Client: My target is the POTRA domain of the cell division protein DivIB from Pediococcus pentosaceus: SRVQKFSVSGNKRVSTAKILKNVSIKKNDVILTSIFKEGKFENNLLKKNTDIKDATVSISWSGKVKIKVKEN

The starting design is an antibody Fv: VH: QVQLVQSGAEVKKPGASVKVSCKASGYDFDFLQFNWVRQAPRQGLEWMGMIDLNSGFKRYAQKFKDRVTMTRDTSTSTVYMELSSLRSEDTAVYYCARFPLEYIPHEEDYWGQGTLVTVSS VL: DIVMTQTPLSLSVTPGQPASISCRSSESLLLGNGDYGLYWYLHKPGQPPQLLIYLGSNRASGVPDRFSGSGSGTDFTLKISRVEAEDVGVYYCMQIGTDYGTFGGGTKVEIK

How does it sit, numbering each chain sequentially?

Consultant: Nothing here has been made or assayed; structures and binding effects alike are predictions. Heavy-chain Asp52 hydrogen-bonds to Thr16 in a target helix, which also meets heavy-chain Phe31 and Tyr103 and light-chain Thr98. Heavy-chain Ser55 and Phe57 and light-chain Asp99 cover the preceding loop. Heavy-chain Asp30 reaches the strands, touching target Ser7 and forming a salt bridge with Lys64. This is our initial baseline.

Client: What about heavy-chain Asp52 to Tyr, Asn54 to Lys and Tyr103 to Gly? Asp52 bonds to target Thr16, Asn54 has no steady partner, and Tyr103 rests against target Leu20 and Lys21.

Consultant: The modelled interaction gets weaker. No reliable pose emerges, but glycine cannot replace a ring's packing, which may contribute.

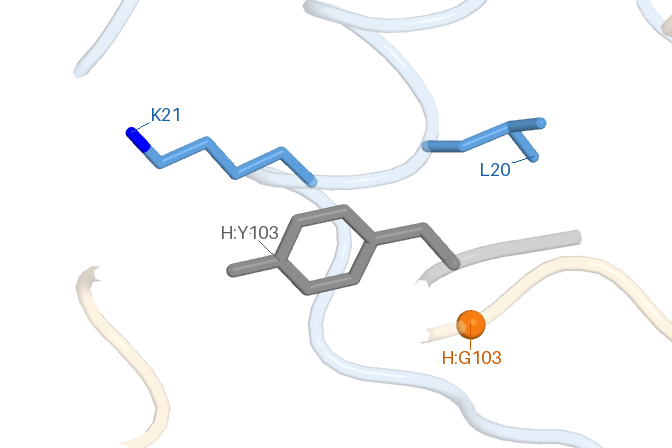
Heavy-chain Tyr103 to Gly, overlaid on the baseline pose, with old residue gray, new orange, and target Leu20 and Lys21 blue. These views use one predicted model apiece and draw its polar contacts as dashes; a bond that most other predictions lack is treated as absent in the text.

Client: And heavy-chain Ser55 to Asn with light-chain Asp99 to Pro? The originals touch target Asn11 and Ser15, respectively.

Consultant: That pair weakens the modelled interaction. Its placement is uncertain, and either mutation could be responsible.

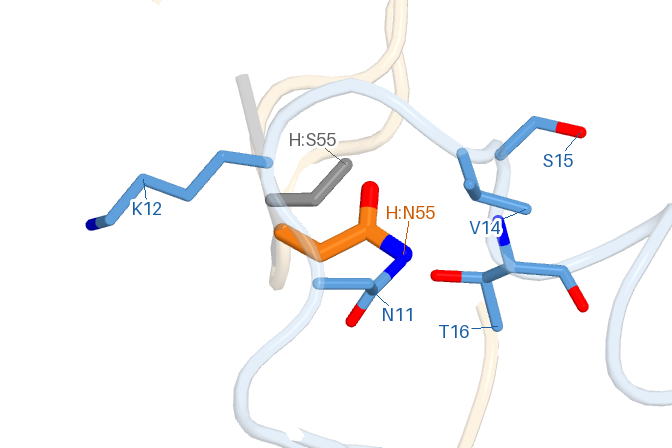
Heavy-chain Ser55 to Asn, overlaid on the baseline pose near target Asn11 and Lys12.

Client: Suppose only light-chain Asp99, against target Ser15, changes to Gln?

Consultant: The modelled interaction is weaker, with no dependable pose. Aspartate's charge or shorter reach may suit this spot.

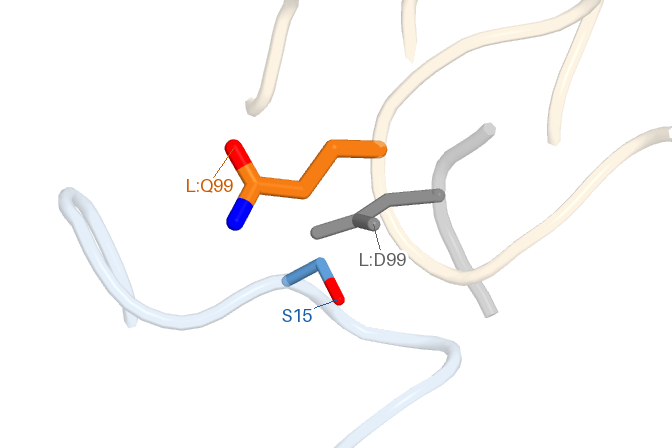
Light-chain Asp99 to Gln, with target Ser15.

Client: How about heavy-chain Asp52 to Tyr and Tyr103 to Ser, replacing the partners of target Thr16, Leu20 and Lys21?

Consultant: This design has a weaker modelled interaction. Its contacts are unresolved, though disturbing both holds on the helix is a plausible cause.

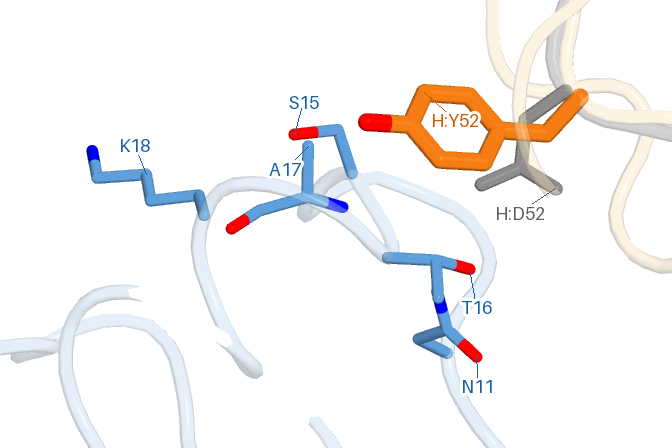
Heavy-chain Asp52 to Tyr, overlaid on the baseline pose near target Ser15, Thr16 and Ala17.

Client: What of heavy-chain Asp28 to Gly and Phe57 to His? Asp28 grazes target Lys5; Phe57 lies across target Arg13, Val14 and Ser15.

Consultant: Together they make the modelled interaction weaker. The pose is unclear; perhaps the more polar histidine covers that loop less well.

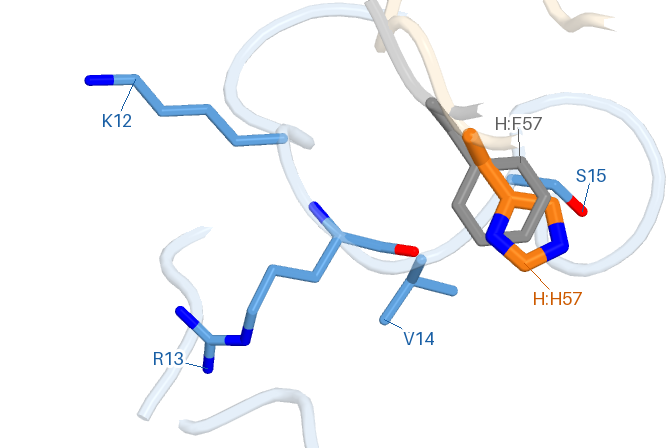
Heavy-chain Phe57 to His, with target Arg13, Val14 and Ser15.

Client: Heavy-chain Gln33 just brushes target Ala17. What does Gln33 to Trp do?

Consultant: It weakens the modelled interaction. Tryptophan may be too bulky beside the helix, though there is no trustworthy pose to show it.

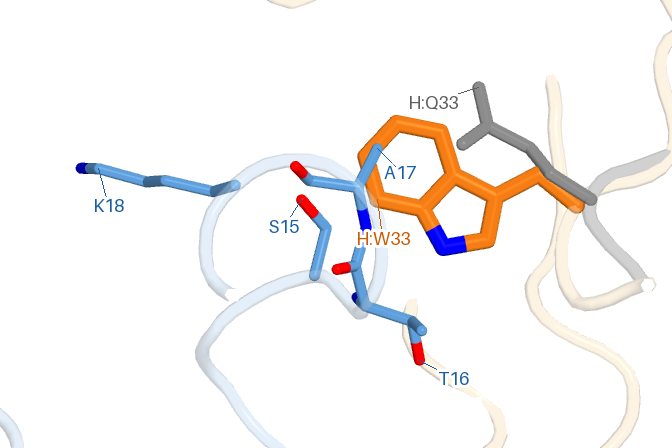
Heavy-chain Gln33 to Trp, overlaid on the baseline pose near target Thr16 and Ala17.

Client: Consider heavy-chain Ser55 to Gln with light-chain Thr98 to Glu. Ser55 meets target Asn11; Thr98 meets target Ala17, Lys18 and Lys21.

Consultant: The modelled interaction comes out weaker, and the geometry is too uncertain to say why. Adding an acid near lysines evidently guarantees nothing.

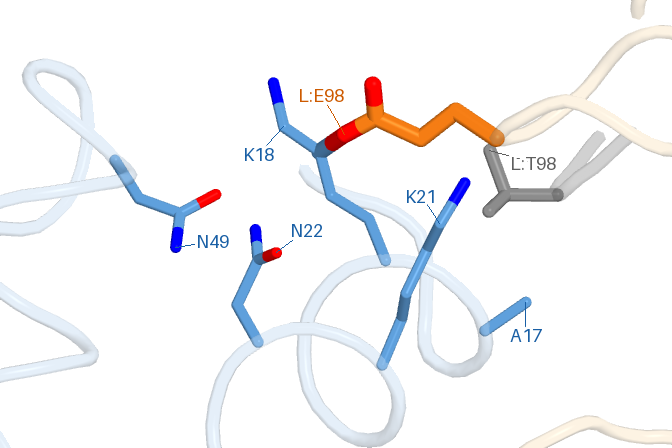
Light-chain Thr98 to Glu, with target Ala17, Lys18 and Lys21.

Client: And heavy-chain Ser55 to Arg with Phe57 to Asn? Both originals contact the target loop from Asn11 to Ser15.

Consultant: A weaker modelled interaction results, so the starting design remains the baseline. Without a settled pose, lost aromatic packing and repulsion from this basic loop are only possibilities.

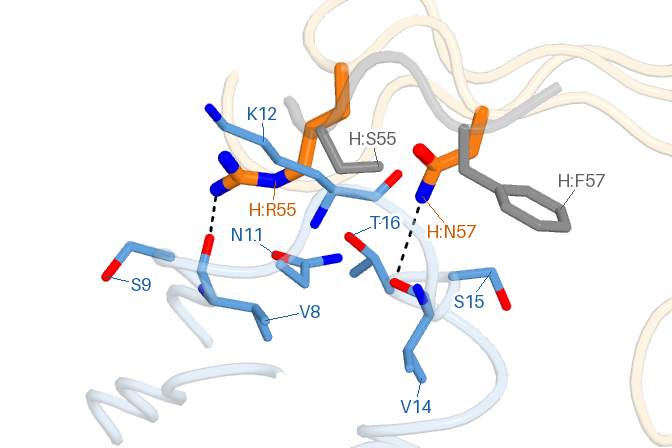
Heavy-chain Ser55 to Arg and Phe57 to Asn, with target Asn11, Lys12, Val14 and Ser15.

Client: What about heavy-chain Asp52 to Glu and Pro105 to Tyr? Asp52 bonds to target Thr16, while Pro105 makes no lasting contact.

Consultant: The modelled interaction gets much stronger, and this becomes the baseline. Glu52 keeps the Thr16 bond, packs against target Ser15 and Thr16, and hydrogen-bonds to the backbone of Thr16 and Ala17. Light-chain Asp99 gains a hydrogen bond to target Ser15.

A helix's first turn exposes backbone NH groups, and the longer glutamate probably reaches them better. Heavy-chain Tyr105 finds no steady partner, but the mutations arrive together, so neither earns sole credit.

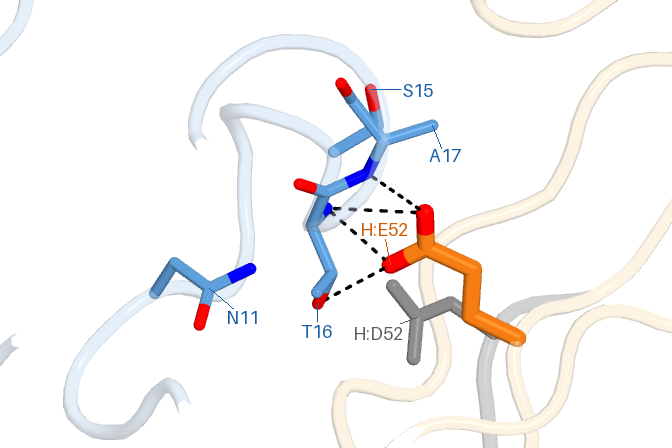
Heavy-chain Asp52 to Glu, with target Ser15, Thr16 and Ala17.

Client: Heavy-chain His106 has no consistent target contact. How does His106 to Asp fare?

Consultant: It makes the modelled interaction stronger and joins the baseline. Asp106 forms a salt bridge with target Lys27. Heavy-chain Ile104 gains a backbone-to-backbone hydrogen bond with that lysine, and heavy-chain Tyr105 settles against target Lys26. The charge pair probably draws the two loops together.

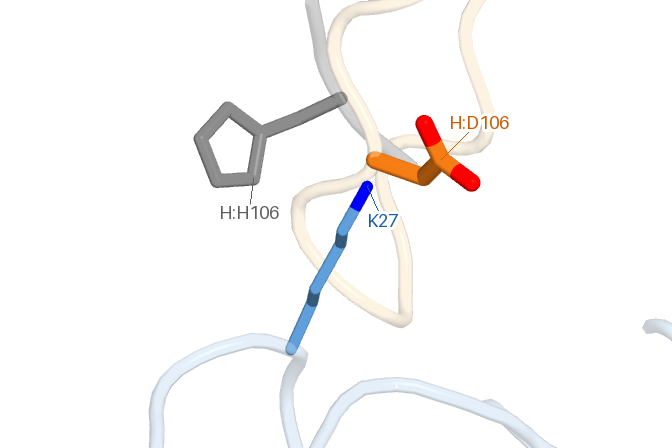
Heavy-chain His106 to Asp beside target Lys27, with the previous binder overlaid on the new pose.

Client: And heavy-chain Ile104 to Val with Tyr105 to Glu? Besides its backbone bond, Ile104 touches target Phe6 and Leu20; Tyr105 touches target Lys26.

Consultant: The modelled interaction weakens, so the baseline stays. Val104 retains only Leu20, and Glu105 merely skims target Lys26 and Lys27. Heavy-chain Asp106 loses its salt bridge, and heavy-chain Asp28 its contact with target Lys5. This binder loop may need nonpolar bulk to stay seated.

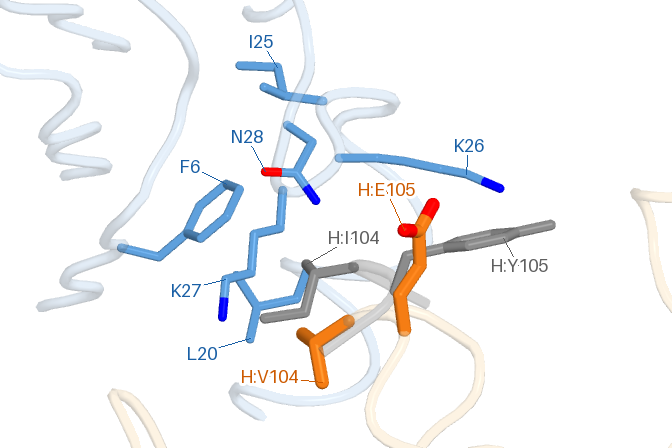
Heavy-chain Ile104 to Val and Tyr105 to Glu, with target Phe6, Leu20, Lys26 and Lys27.

Client: What about heavy-chain Tyr103 to Pro? The tyrosine now covers target Ala17, Leu20 and Lys21.

Consultant: Proline gives a weaker modelled interaction. It touches target Lys21 and Lys26, while heavy-chain Ile104 picks up target Ala17 but loses Phe6 and the Lys27 backbone bond. The small, constrained ring probably reshapes the loop.

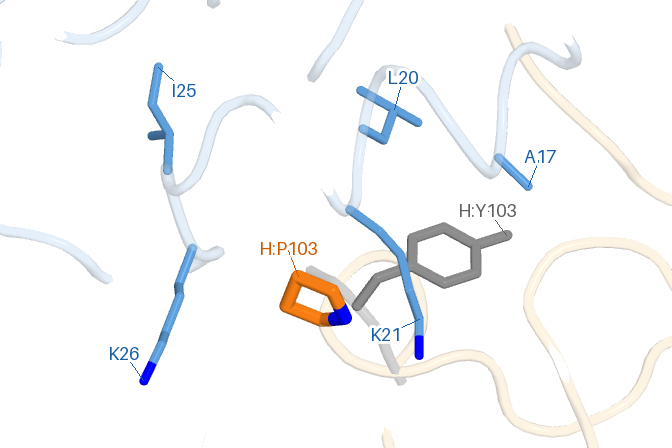
Heavy-chain Tyr103 to Pro, with target Ala17, Leu20, Lys21 and Lys26.

Client: Take heavy-chain Phe29 to His and Tyr105 to Phe, plus light-chain Asn33 to Gln. Only Tyr105 has a steady partner, target Lys26.

Consultant: The modelled interaction grows stronger, and all three enter the baseline. His29 packs against target Phe6 and hydrogen-bonds to its backbone. Heavy-chain Asp30 gains a backbone-to-backbone bond with Phe6 and salt bridges to target Lys5 and Lys64, the latter also present in the starting design. Heavy-chain Asp28 leaves Lys5.

Phe105 still meets Lys26, and light-chain Gln33 has no regular contact. Better pairing with the target strand is a likely explanation, although no mutation is isolated.

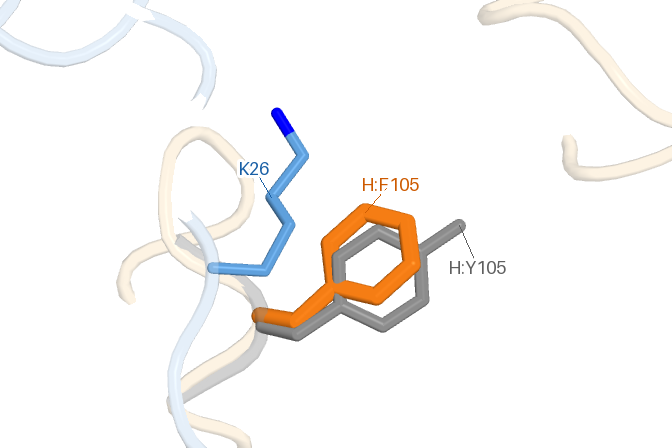
Heavy-chain Tyr105 to Phe, with target Lys26.

Client: And heavy-chain Asp30 to Glu? The aspartate engages target Lys5, Phe6, Ser7 and Lys64.

Consultant: The modelled interaction is essentially unchanged, so the baseline keeps aspartate. Glu30 lacks the Lys5 salt bridge but preserves the rest, suggesting either acid can serve.

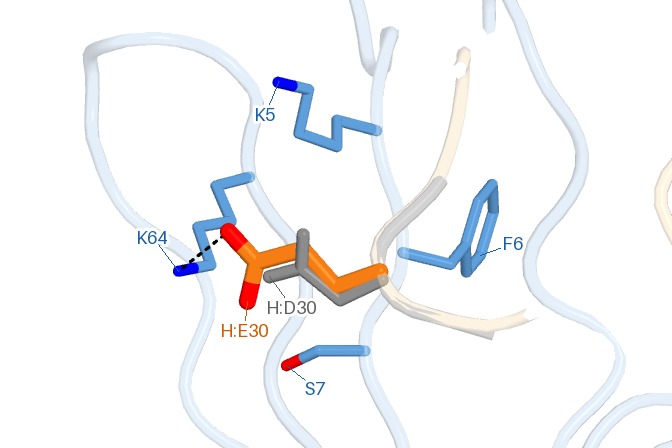
Heavy-chain Asp30 to Glu, with target Lys5, Phe6, Ser7 and Lys64.

Client: What about heavy-chain Asp30 to Phe with Phe57 to Glu? Asp30 has those same partners, and Phe57 rests on target Arg13 and Ser15.

Consultant: The modelled interaction gets much weaker, with no credible pose. Removing an acid beside the lysines and a ring from the target loop could each be costly.

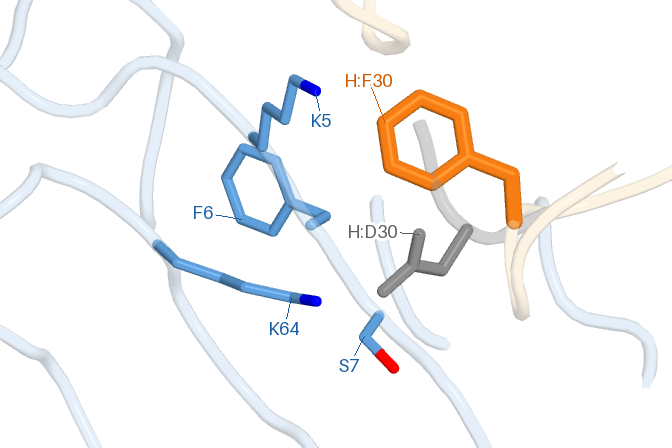
Heavy-chain Asp30 to Phe, with target Lys5, Phe6, Ser7 and Lys64.

Client: Which design ranks best overall?

Consultant: The one carrying heavy-chain His29, Glu52, Phe105 and Asp106 with light-chain Gln33. Its predicted interaction is much stronger than the starting design's: VH: QVQLVQSGAEVKKPGASVKVSCKASGYDHDFLQFNWVRQAPRQGLEWMGMIELNSGFKRYAQKFKDRVTMTRDTSTSTVYMELSSLRSEDTAVYYCARFPLEYIFDEEDYWGQGTLVTVSS VL: DIVMTQTPLSLSVTPGQPASISCRSSESLLLGQGDYGLYWYLHKPGQPPQLLIYLGSNRASGVPDRFSGSGSGTDFTLKISRVEAEDVGVYYCMQIGTDYGTFGGGTKVEIK

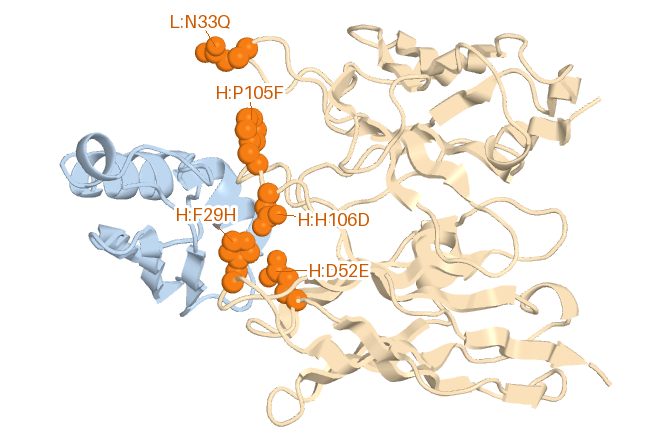
The final complex, target pale blue and binder pale orange, with side chains that differ from the start as orange spheres.

Client: So what does this target want from a binder?

Consultant: The predictions favor precisely placed heavy-chain acids: Glu52 at the helix start, Asp106 beside target Lys27, and Asp or Glu at 30 beside target Lys64. They also favor heavy-chain packing, with Phe31, Tyr103 and Ile104 around target Leu20, Phe57 on the loop before the helix, and an aromatic ring at 105 against target Lys26. Heavy-chain His29 offers a hydrogen bond to the strand, while compact, polar light-chain Thr98 and Asp99 bond to target Lys21 and Ser15.

They disfavor tryptophan at heavy-chain 33, proline at heavy-chain 103 and glutamine at light-chain 99. More tentatively, since these mutations come in combinations, they argue against enlarging heavy-chain Ser55, replacing Phe57, shrinking Tyr103 or Ile104, putting rings in place of the acids at 30 and 52, or placing glutamate at heavy-chain 105 or light-chain 98 simply because lysines are near.